The starting design is a helical minibinder of 82 residues, set against a bacterial NERD domain-containing protein.

Target sequence: MSELFKRDELKFKGRARQINSFLGLIRRRNITPTDIDGIIDYHGKAFIILEGKYGDAELPKGQKIALENLANAILESKRQVVVIIFRHHVHDINNDIIVSEQIVSDIYYKKKWETITAQKNVIEVIQMFENYCDMNNFKI

Starting binder sequence: MSERERLRRRREELEDRVDFYGFIGQVNLEESEEERETFRKARELQKKIRANPSNDEEFLDEIERELEELVREIEELERRQR

In silico complex, binder last:
């Protein structure tokens, strides 16, 4: 029971919060690291890329391009991929964010961005993506 | 670049566009009967292109015409929601 309940949580939350600087990792042509909040890997057949934003924060252009390039590379390998941007309003940095409950604001799929105006949370969009793959006989 | 390779790439691009509207319609456009009908059309177009593996230019022209009509319908529905 305890091990089952902990599978849906970050194992070392305090350690994850320590990652707050990319000092020393600015590379040639001013390339800097981009973070990704989560990846769901369906045994190499499909990938969901999760990125969270606080409130109305814009997706920085560099991060947007990196997500596009990664998703496009996966697509070129004949895999299924979707990027899901979700938004939250958890102001207190000591409070946890339950990603599944947060509202999706944007999706990148098949080389196009779309703003999602319907009120869908992350788990609903994930399930819709899974169902869409199933309907197209892509077994994930 | 060969004609065969050009048509193969065109087909792949059309498949991706159809898939985009099929999925996004499921997520974003399912609030009214008109929106549900538009999503159904996107799924039927997806089935149509996948049922015919041909890279024939006449077939791809037909698919593209249907897709452009579908896109116009979707853009009109999005405009009405503002």
């Amino acid at each position: 029971m305890s091990e089952l309940f902990k599978r849906d949580e970050l194992k070392f939350k305090g350690r994850a919060r320590q990652i707050n600087s990319f000092l020393g990792l600015i590379r040639r042509r001013n390339i800097t690291p981009t973070d990704i909040d989560g990846i769901i890997d369906y045994h190499g057949k499909a990938f969901i890329i999760l990125e969270g934003k606080y409130g109305d924060a814009e997706l920085p252009k560099g991060q947007k391009i990196a997500l596009e390039n990664l998703a496009n590379a996966i697509l070129e390998s004949k895999r299924q991929v979707v990027v899901i941007i979700f938004r939250h309003h958890v102001h207190d940095i000591n409070n946890d964010i339950i990603v599944s409950e947060q509202i999706v604001s944007d999706i990148y799929y098949k080389k196009k961005w779309e703003t999602i105006t319907a009120q869908k949370n992350v788990i609903e969009v994930i399930q819709m993506f899974e169902n869409y793959c199933d309907m197209n006989n892509f077994k994930i | 670049m060969s004609e065969r390779e050009r048509l193969r790439r065109r087909r792949e691009e059309l498949e991706d566009r159809v898939d985009f509207y099929g999925f996004i319609g499921q997520v974003n456009l399912e609030e009214s009967e008109e929106e549900r009908e538009t999503f159904r059309k996107a799924r039927e177009l997806q089935k149509k292109i996948r049922a015919n593996p041909s890279n024939d230019e006449e077939f791809l022209d037909e698919i593209e015409r249907e897709l452009e009509e579908l896109v116009r319908e979707i853009e009109e529905l999005e405009r009405r929601q503002r």

The binder's first helix lies across target strands and a neighbouring helix. Its D16 and D19 pair with the target's K110, while F20, F23, I24 and V27 rest on the adjoining surface and N28 hydrogen-bonds to the stretch from T115 to A118. The second helix reaches Y132, M135 and N136, and the third brings E78 near E114. Residues numbered above 82 belong to the target, and lower numbers are the binder's unless stated otherwise.

All structures and binding effects here are computed, so however plausible, they remain unmeasured predictions.

## Mutant 1

With Y21K+V27E+R50H, computed binding goes down sharply, and no reliable pose emerges. Y21 and R50 only graze the target, but V27 sits against I116 and M128. Placing a carboxylate between these nonpolar side chains is the likeliest cost.

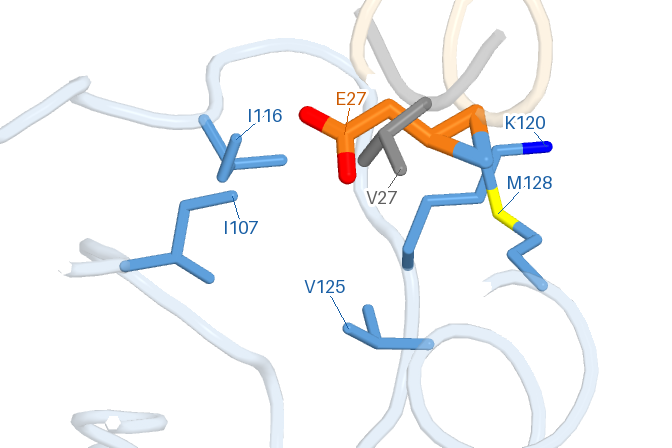
V27E near the target's I116 and M128, with the old side chain gray, the new one orange and target residues blue. Dashes in these pictures mark polar contacts in a single prediction; the discussion ignores those that don't recur across predictions.

## Mutant 2

D16E+R50L is predicted to destabilize the complex greatly. Glutamate keeps the charge at position 16, yet the salt bridge to K110 disappears, as does one between E12 and the target's K78. Position 50 skims N136 either way, so the longer acid may be the poorer fit.

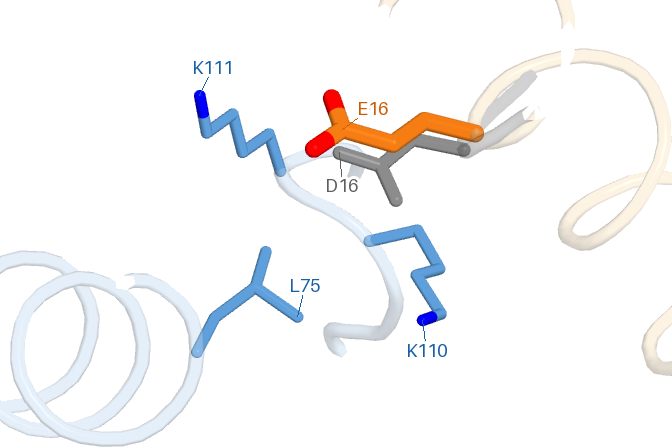
D16E beside the target's K110 and K111.

## Mutant 3

F23I+I24T sends computed binding far down, leaving no dependable pose. F23 nestles among I107, Y109, M128, F129 and Y132, a hydrophobic, largely aromatic pocket that branched isoleucine probably cannot fill. Threonine also makes the side chain facing E114 more polar.

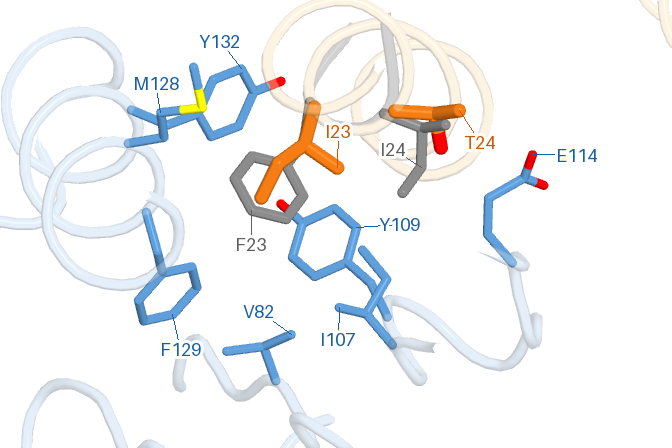
F23I+I24T with the target's I107, Y109, E114, M128, F129 and Y132.

## Mutant 4

For F23I+I24L+E78Y, computed binding again goes down steeply. The binder finds no convincing placement, although position 24 stays hydrophobic and the acid near E114 is gone. Suspicion falls on F23I, shared with the previous mutant.

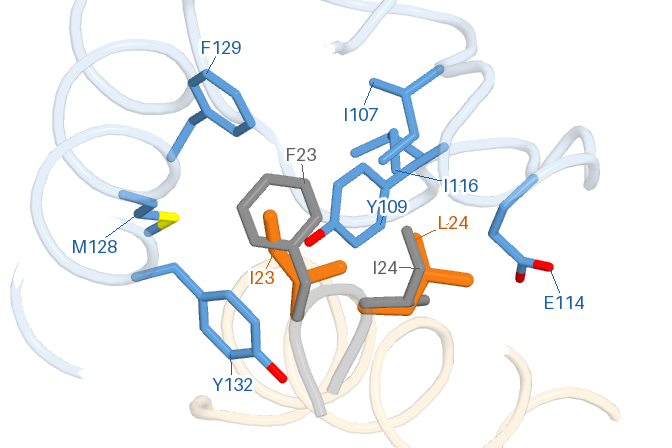
F23I+I24L amid the target's I107, Y109, E114 and F129.

## Mutant 5

D16E+F20W+F23V is predicted to destabilize the complex severely, and its pose is uncertain. Valine would leave still more of the F23 pocket empty, while tryptophan may crowd Y109, K112 and E114. With D16E also present, the costs cannot be separated.

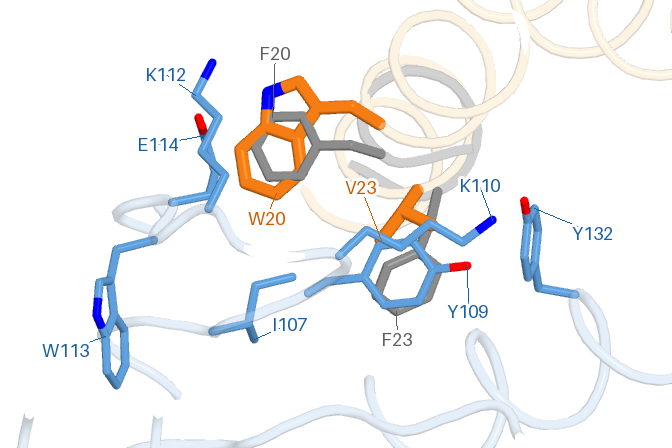
F23V+F20W near the target's I107, Y109, K112 and E114.

## Mutant 6

Computed binding goes down with F20H+F23L+I24L. H20 forms hydrogen bonds to E114 and the Y109 backbone, and L24 still leans on E114. L23 occupies the pocket but misses M128, suggesting that leucine only partly substitutes for the ring.

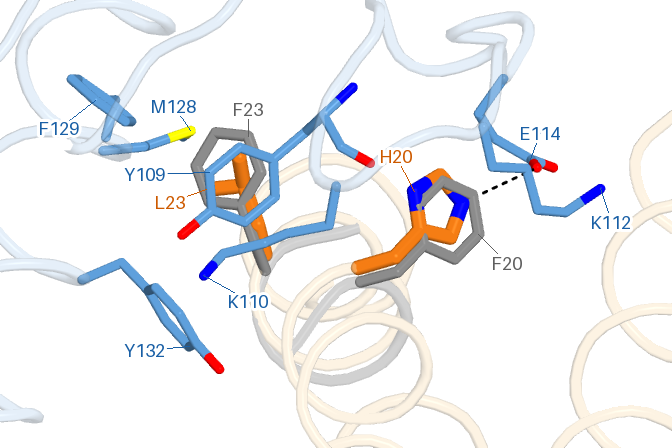
F23L+F20H with the target's Y109, E114, M128 and F129.

## Mutant 7

D16N+F20H is predicted to stabilize the complex, and it becomes the best design so far. N16 gives up the salt bridge but stays against K110. H20 bonds to E114 and the Y109 backbone again, now with F23 intact. Histidine seems to suit this polar edge because it offers both a flat ring and hydrogen-bonding nitrogens, though N16 may share the credit.

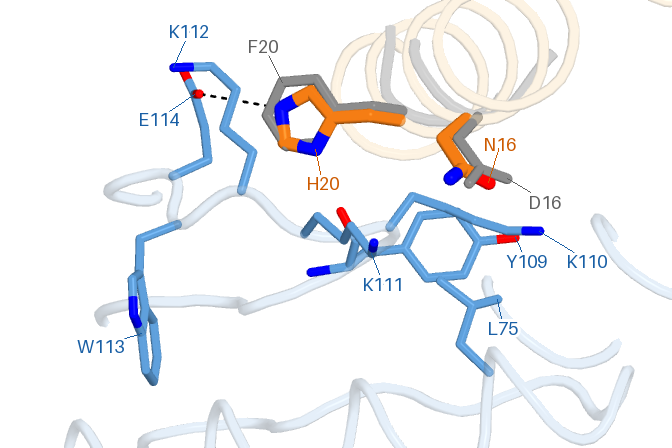
F20H+D16N beside the target's Y109, K110, K112 and E114.

## Mutant 8

Adding F23E+E30R makes computed binding go down drastically, with no credible pose. E30 lies in a loop with no lasting target contact, so the probable cause is the charge introduced into the hydrophobic pocket.

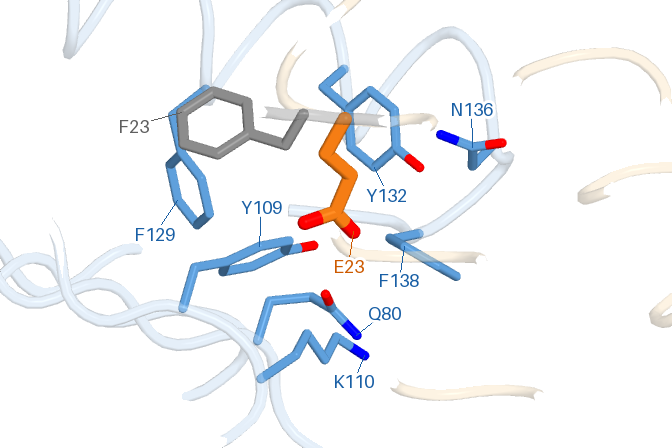
F23E laid onto the earlier design's pose, near the target's Y109, F129 and Y132.

## Mutant 9

H20F+G22V is predicted to destabilize the complex. The restored phenylalanine lies along Y109, K112, W113 and E114 but cannot make histidine's hydrogen bonds. V22 presses on Y132, and F23 loses M128. Either the missing bonds or a nudge from the added bulk could account for the decline.

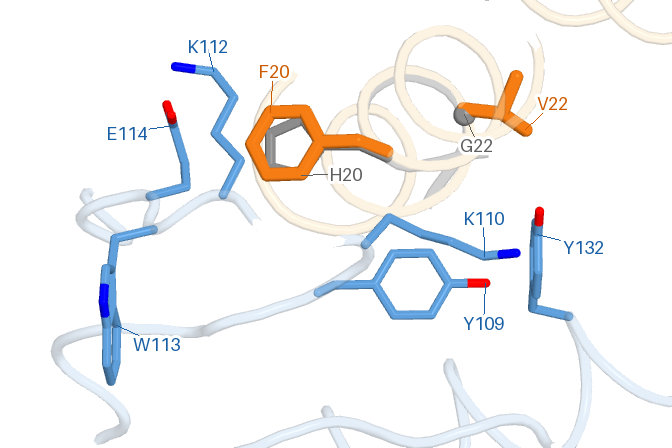
H20F+G22V with the target's Y109, K112, W113, E114 and Y132.

## Mutant 10

D19I+R50L leaves computed binding about level and is not kept. I19 trades the K110 salt bridge for packing against Y109, K110, Y132 and F138, while L50 touches F138 as arginine did. Nonpolar contact apparently makes up for the lost ion pair.

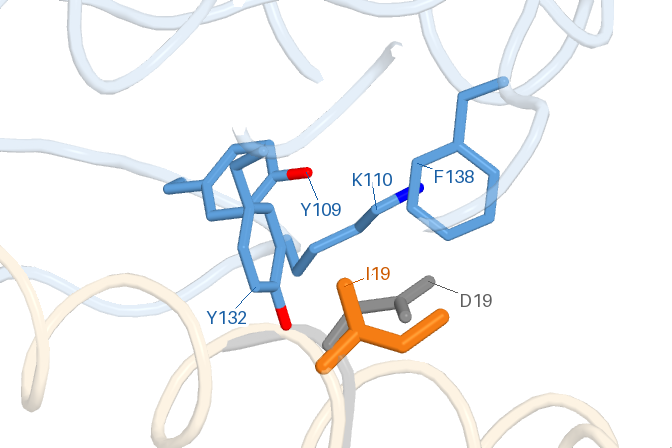
D19I among the target's Y109, K110, Y132 and F138.

## Mutant 11

With I24A+E35Q, computed binding goes up, and both mutations carry forward. Alanine still touches I107 and E114, while V27 and N28 gain hydrogen bonds involving backbone atoms, to K120 and A118 respectively. A smaller side chain may let the helix settle closer. Position 35 has no stable contact, though removing its charge could matter indirectly.

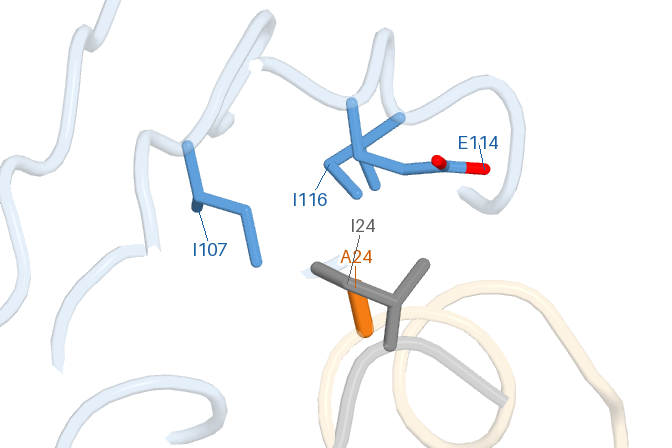
I24A near the target's I107, E114 and I116.

## Mutant 12

F23D+N28E is predicted to destabilize the complex heavily, and no trustworthy pose remains. Aspartate puts a charge in the pocket. Glutamate lacks the amide donor with which N28 can bond to the target backbone at T115, T117 and A118. Either loss might suffice.

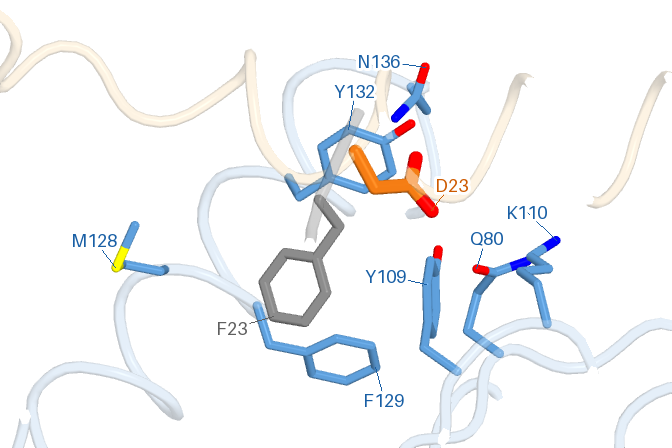
F23D laid onto the earlier design's pose, near the target's Y109, M128, F129 and Y132.

## Mutant 13

Computed binding goes down a long way with D19Q+A24L. Q19 exchanges the K110 salt bridge for a hydrogen bond, and L24 touches E114 but not I107. The H20–E114, V27–K120 and Q46–Y132 bonds all vanish. Since position 19 lost its charge harmlessly in mutant 10, leucine may be prying the helix away.

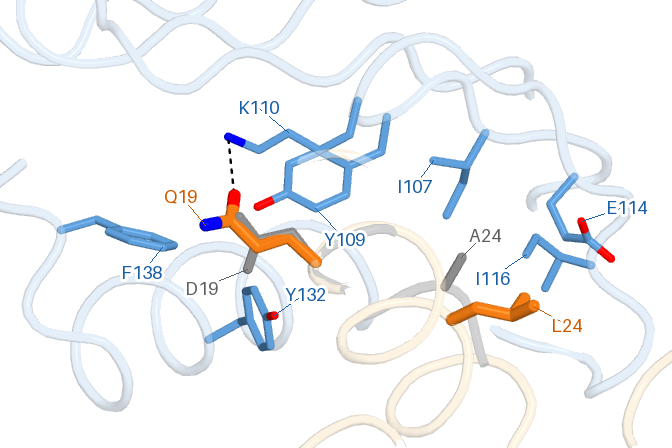
D19Q+A24L with the target's I107, K110, E114 and F138.

## Mutant 14

N16L+Q46M makes little difference to computed binding and is set aside. L16 lies against K110 and K111, whose long hydrocarbon stems can accommodate it. M46 gives up the hydrogen bonds to Y132 and N136, so these are either dispensable or offset by the new packing.

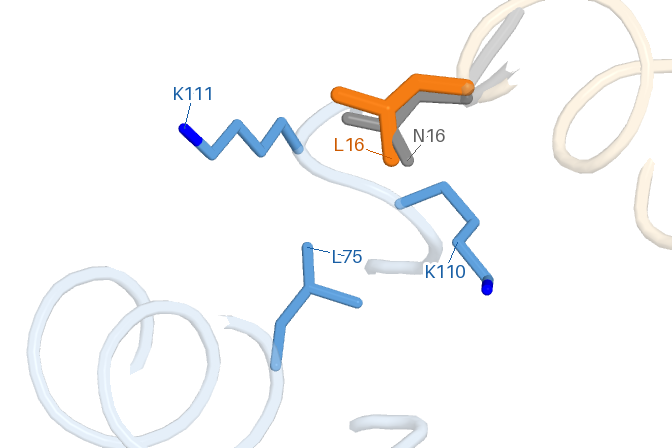
N16L beside the target's K110 and K111.

## Mutant 15

E33P+N55T+E78K is predicted to stabilize the complex, making it the best design so far. At position 78, a like-charge encounter with E114 turns into a salt bridge, the most direct explanation. Nearby packing shifts as well: N28 reaches E114 and F39 reaches M135, while V27 takes over I107 from F23. P33 and T55 make no persistent contact, but could affect the binder's shape.

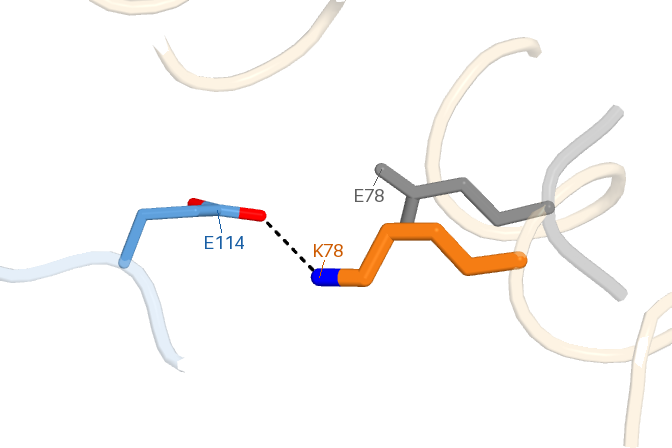
E78K opposite the target's E114.

## Mutant 16

Computed binding goes down for G22L+A24R. R24 forms its own salt bridge with E114, but H20 loses its bond there, and V27 loses I107 and K120. L22 meets Y132, as valine did. Bulk at these two positions seems to cost more than the ion pair returns.

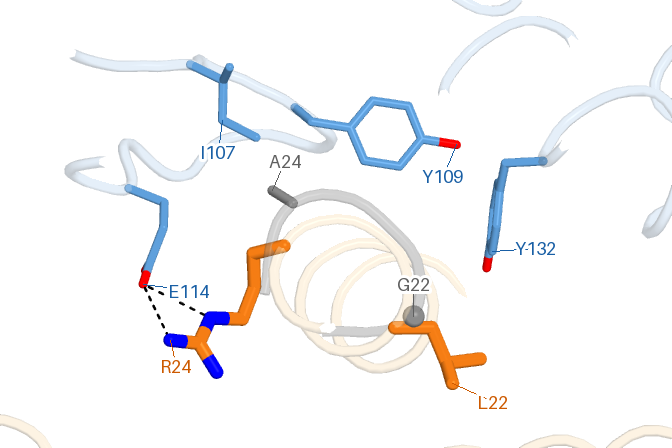
A24R+G22L with the target's I107, Y109, E114 and Y132.

## Mutant 17

F23L+F39L+K78E is predicted to destabilize the complex strongly. Leucine at position 23 again misses M128, L39 no longer reaches M135, and E78 restores the like charge beside E114. All three changes plausibly contribute.

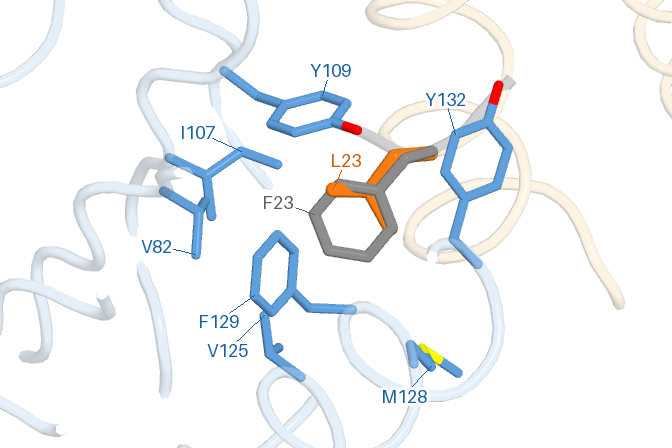
F23L among the target's I107, Y109, M128, F129 and Y132.

## Mutant 18

V18I+V27I makes computed binding go down. Position 18 only brushes Y132 in either form. I27 keeps I116 and M128 and reaches V125, but loses I107 and the backbone bond to K120, as does L29 its own bond to K120. Even one extra carbon may displace this end of the helix.

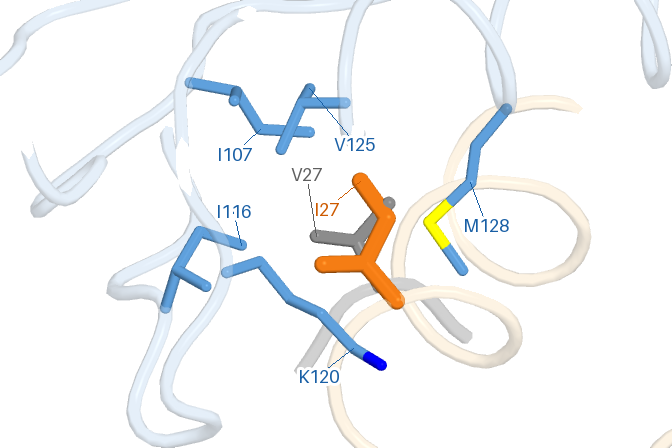
V27I with the target's I107, I116, K120, V125 and M128.

## What the target favors

The best design overall is mutant 15, which carries D16N+F20H+I24A+E33P+E35Q+N55T+E78K. Its computed binding is far above that of the start, and its interface is modelled with confidence.

Final binder sequence: MSERERLRRRREELENRVDHYGFAGQVNLEESPEQRETFRKARELQKKIRANPSTDEEFLDEIERELEELVREIEELKRRQR

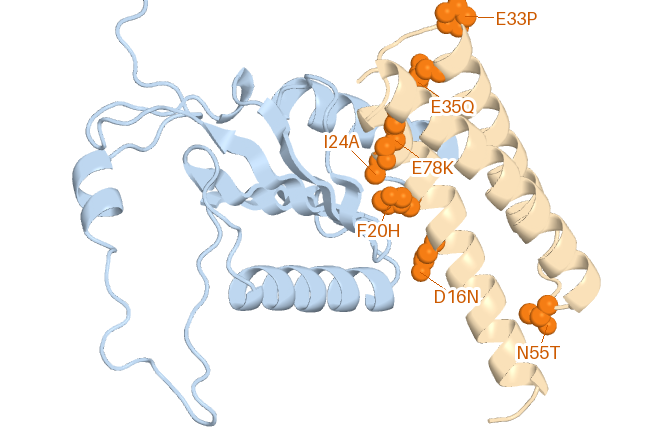
The final complex, with the target pale blue, the binder pale orange and side chains that differ from the start as orange spheres.

The predictions favor a first helix anchored by phenylalanine at position 23, among the target's Y109, M128, F129 and Y132. Every mutant with an aliphatic or acidic replacement fares worse, although each carries other mutations too. Around this anchor, they favor histidine at 20 for hydrogen bonding, alanine at 24, valine at 27 against I116 and M128, and asparagine at 28 facing the target backbone. Lysine at 78 complements E114. Positions 16 and 19, beside K110, appear to accept hydrophobic packing as well as their present polar residues.

The changes to avoid, by these predictions, are acids at 23, 27 or 28, glutamate at 16 or 78, and added bulk at 22, 24 or 27, where a new contact tends to come at the expense of neighbouring ones.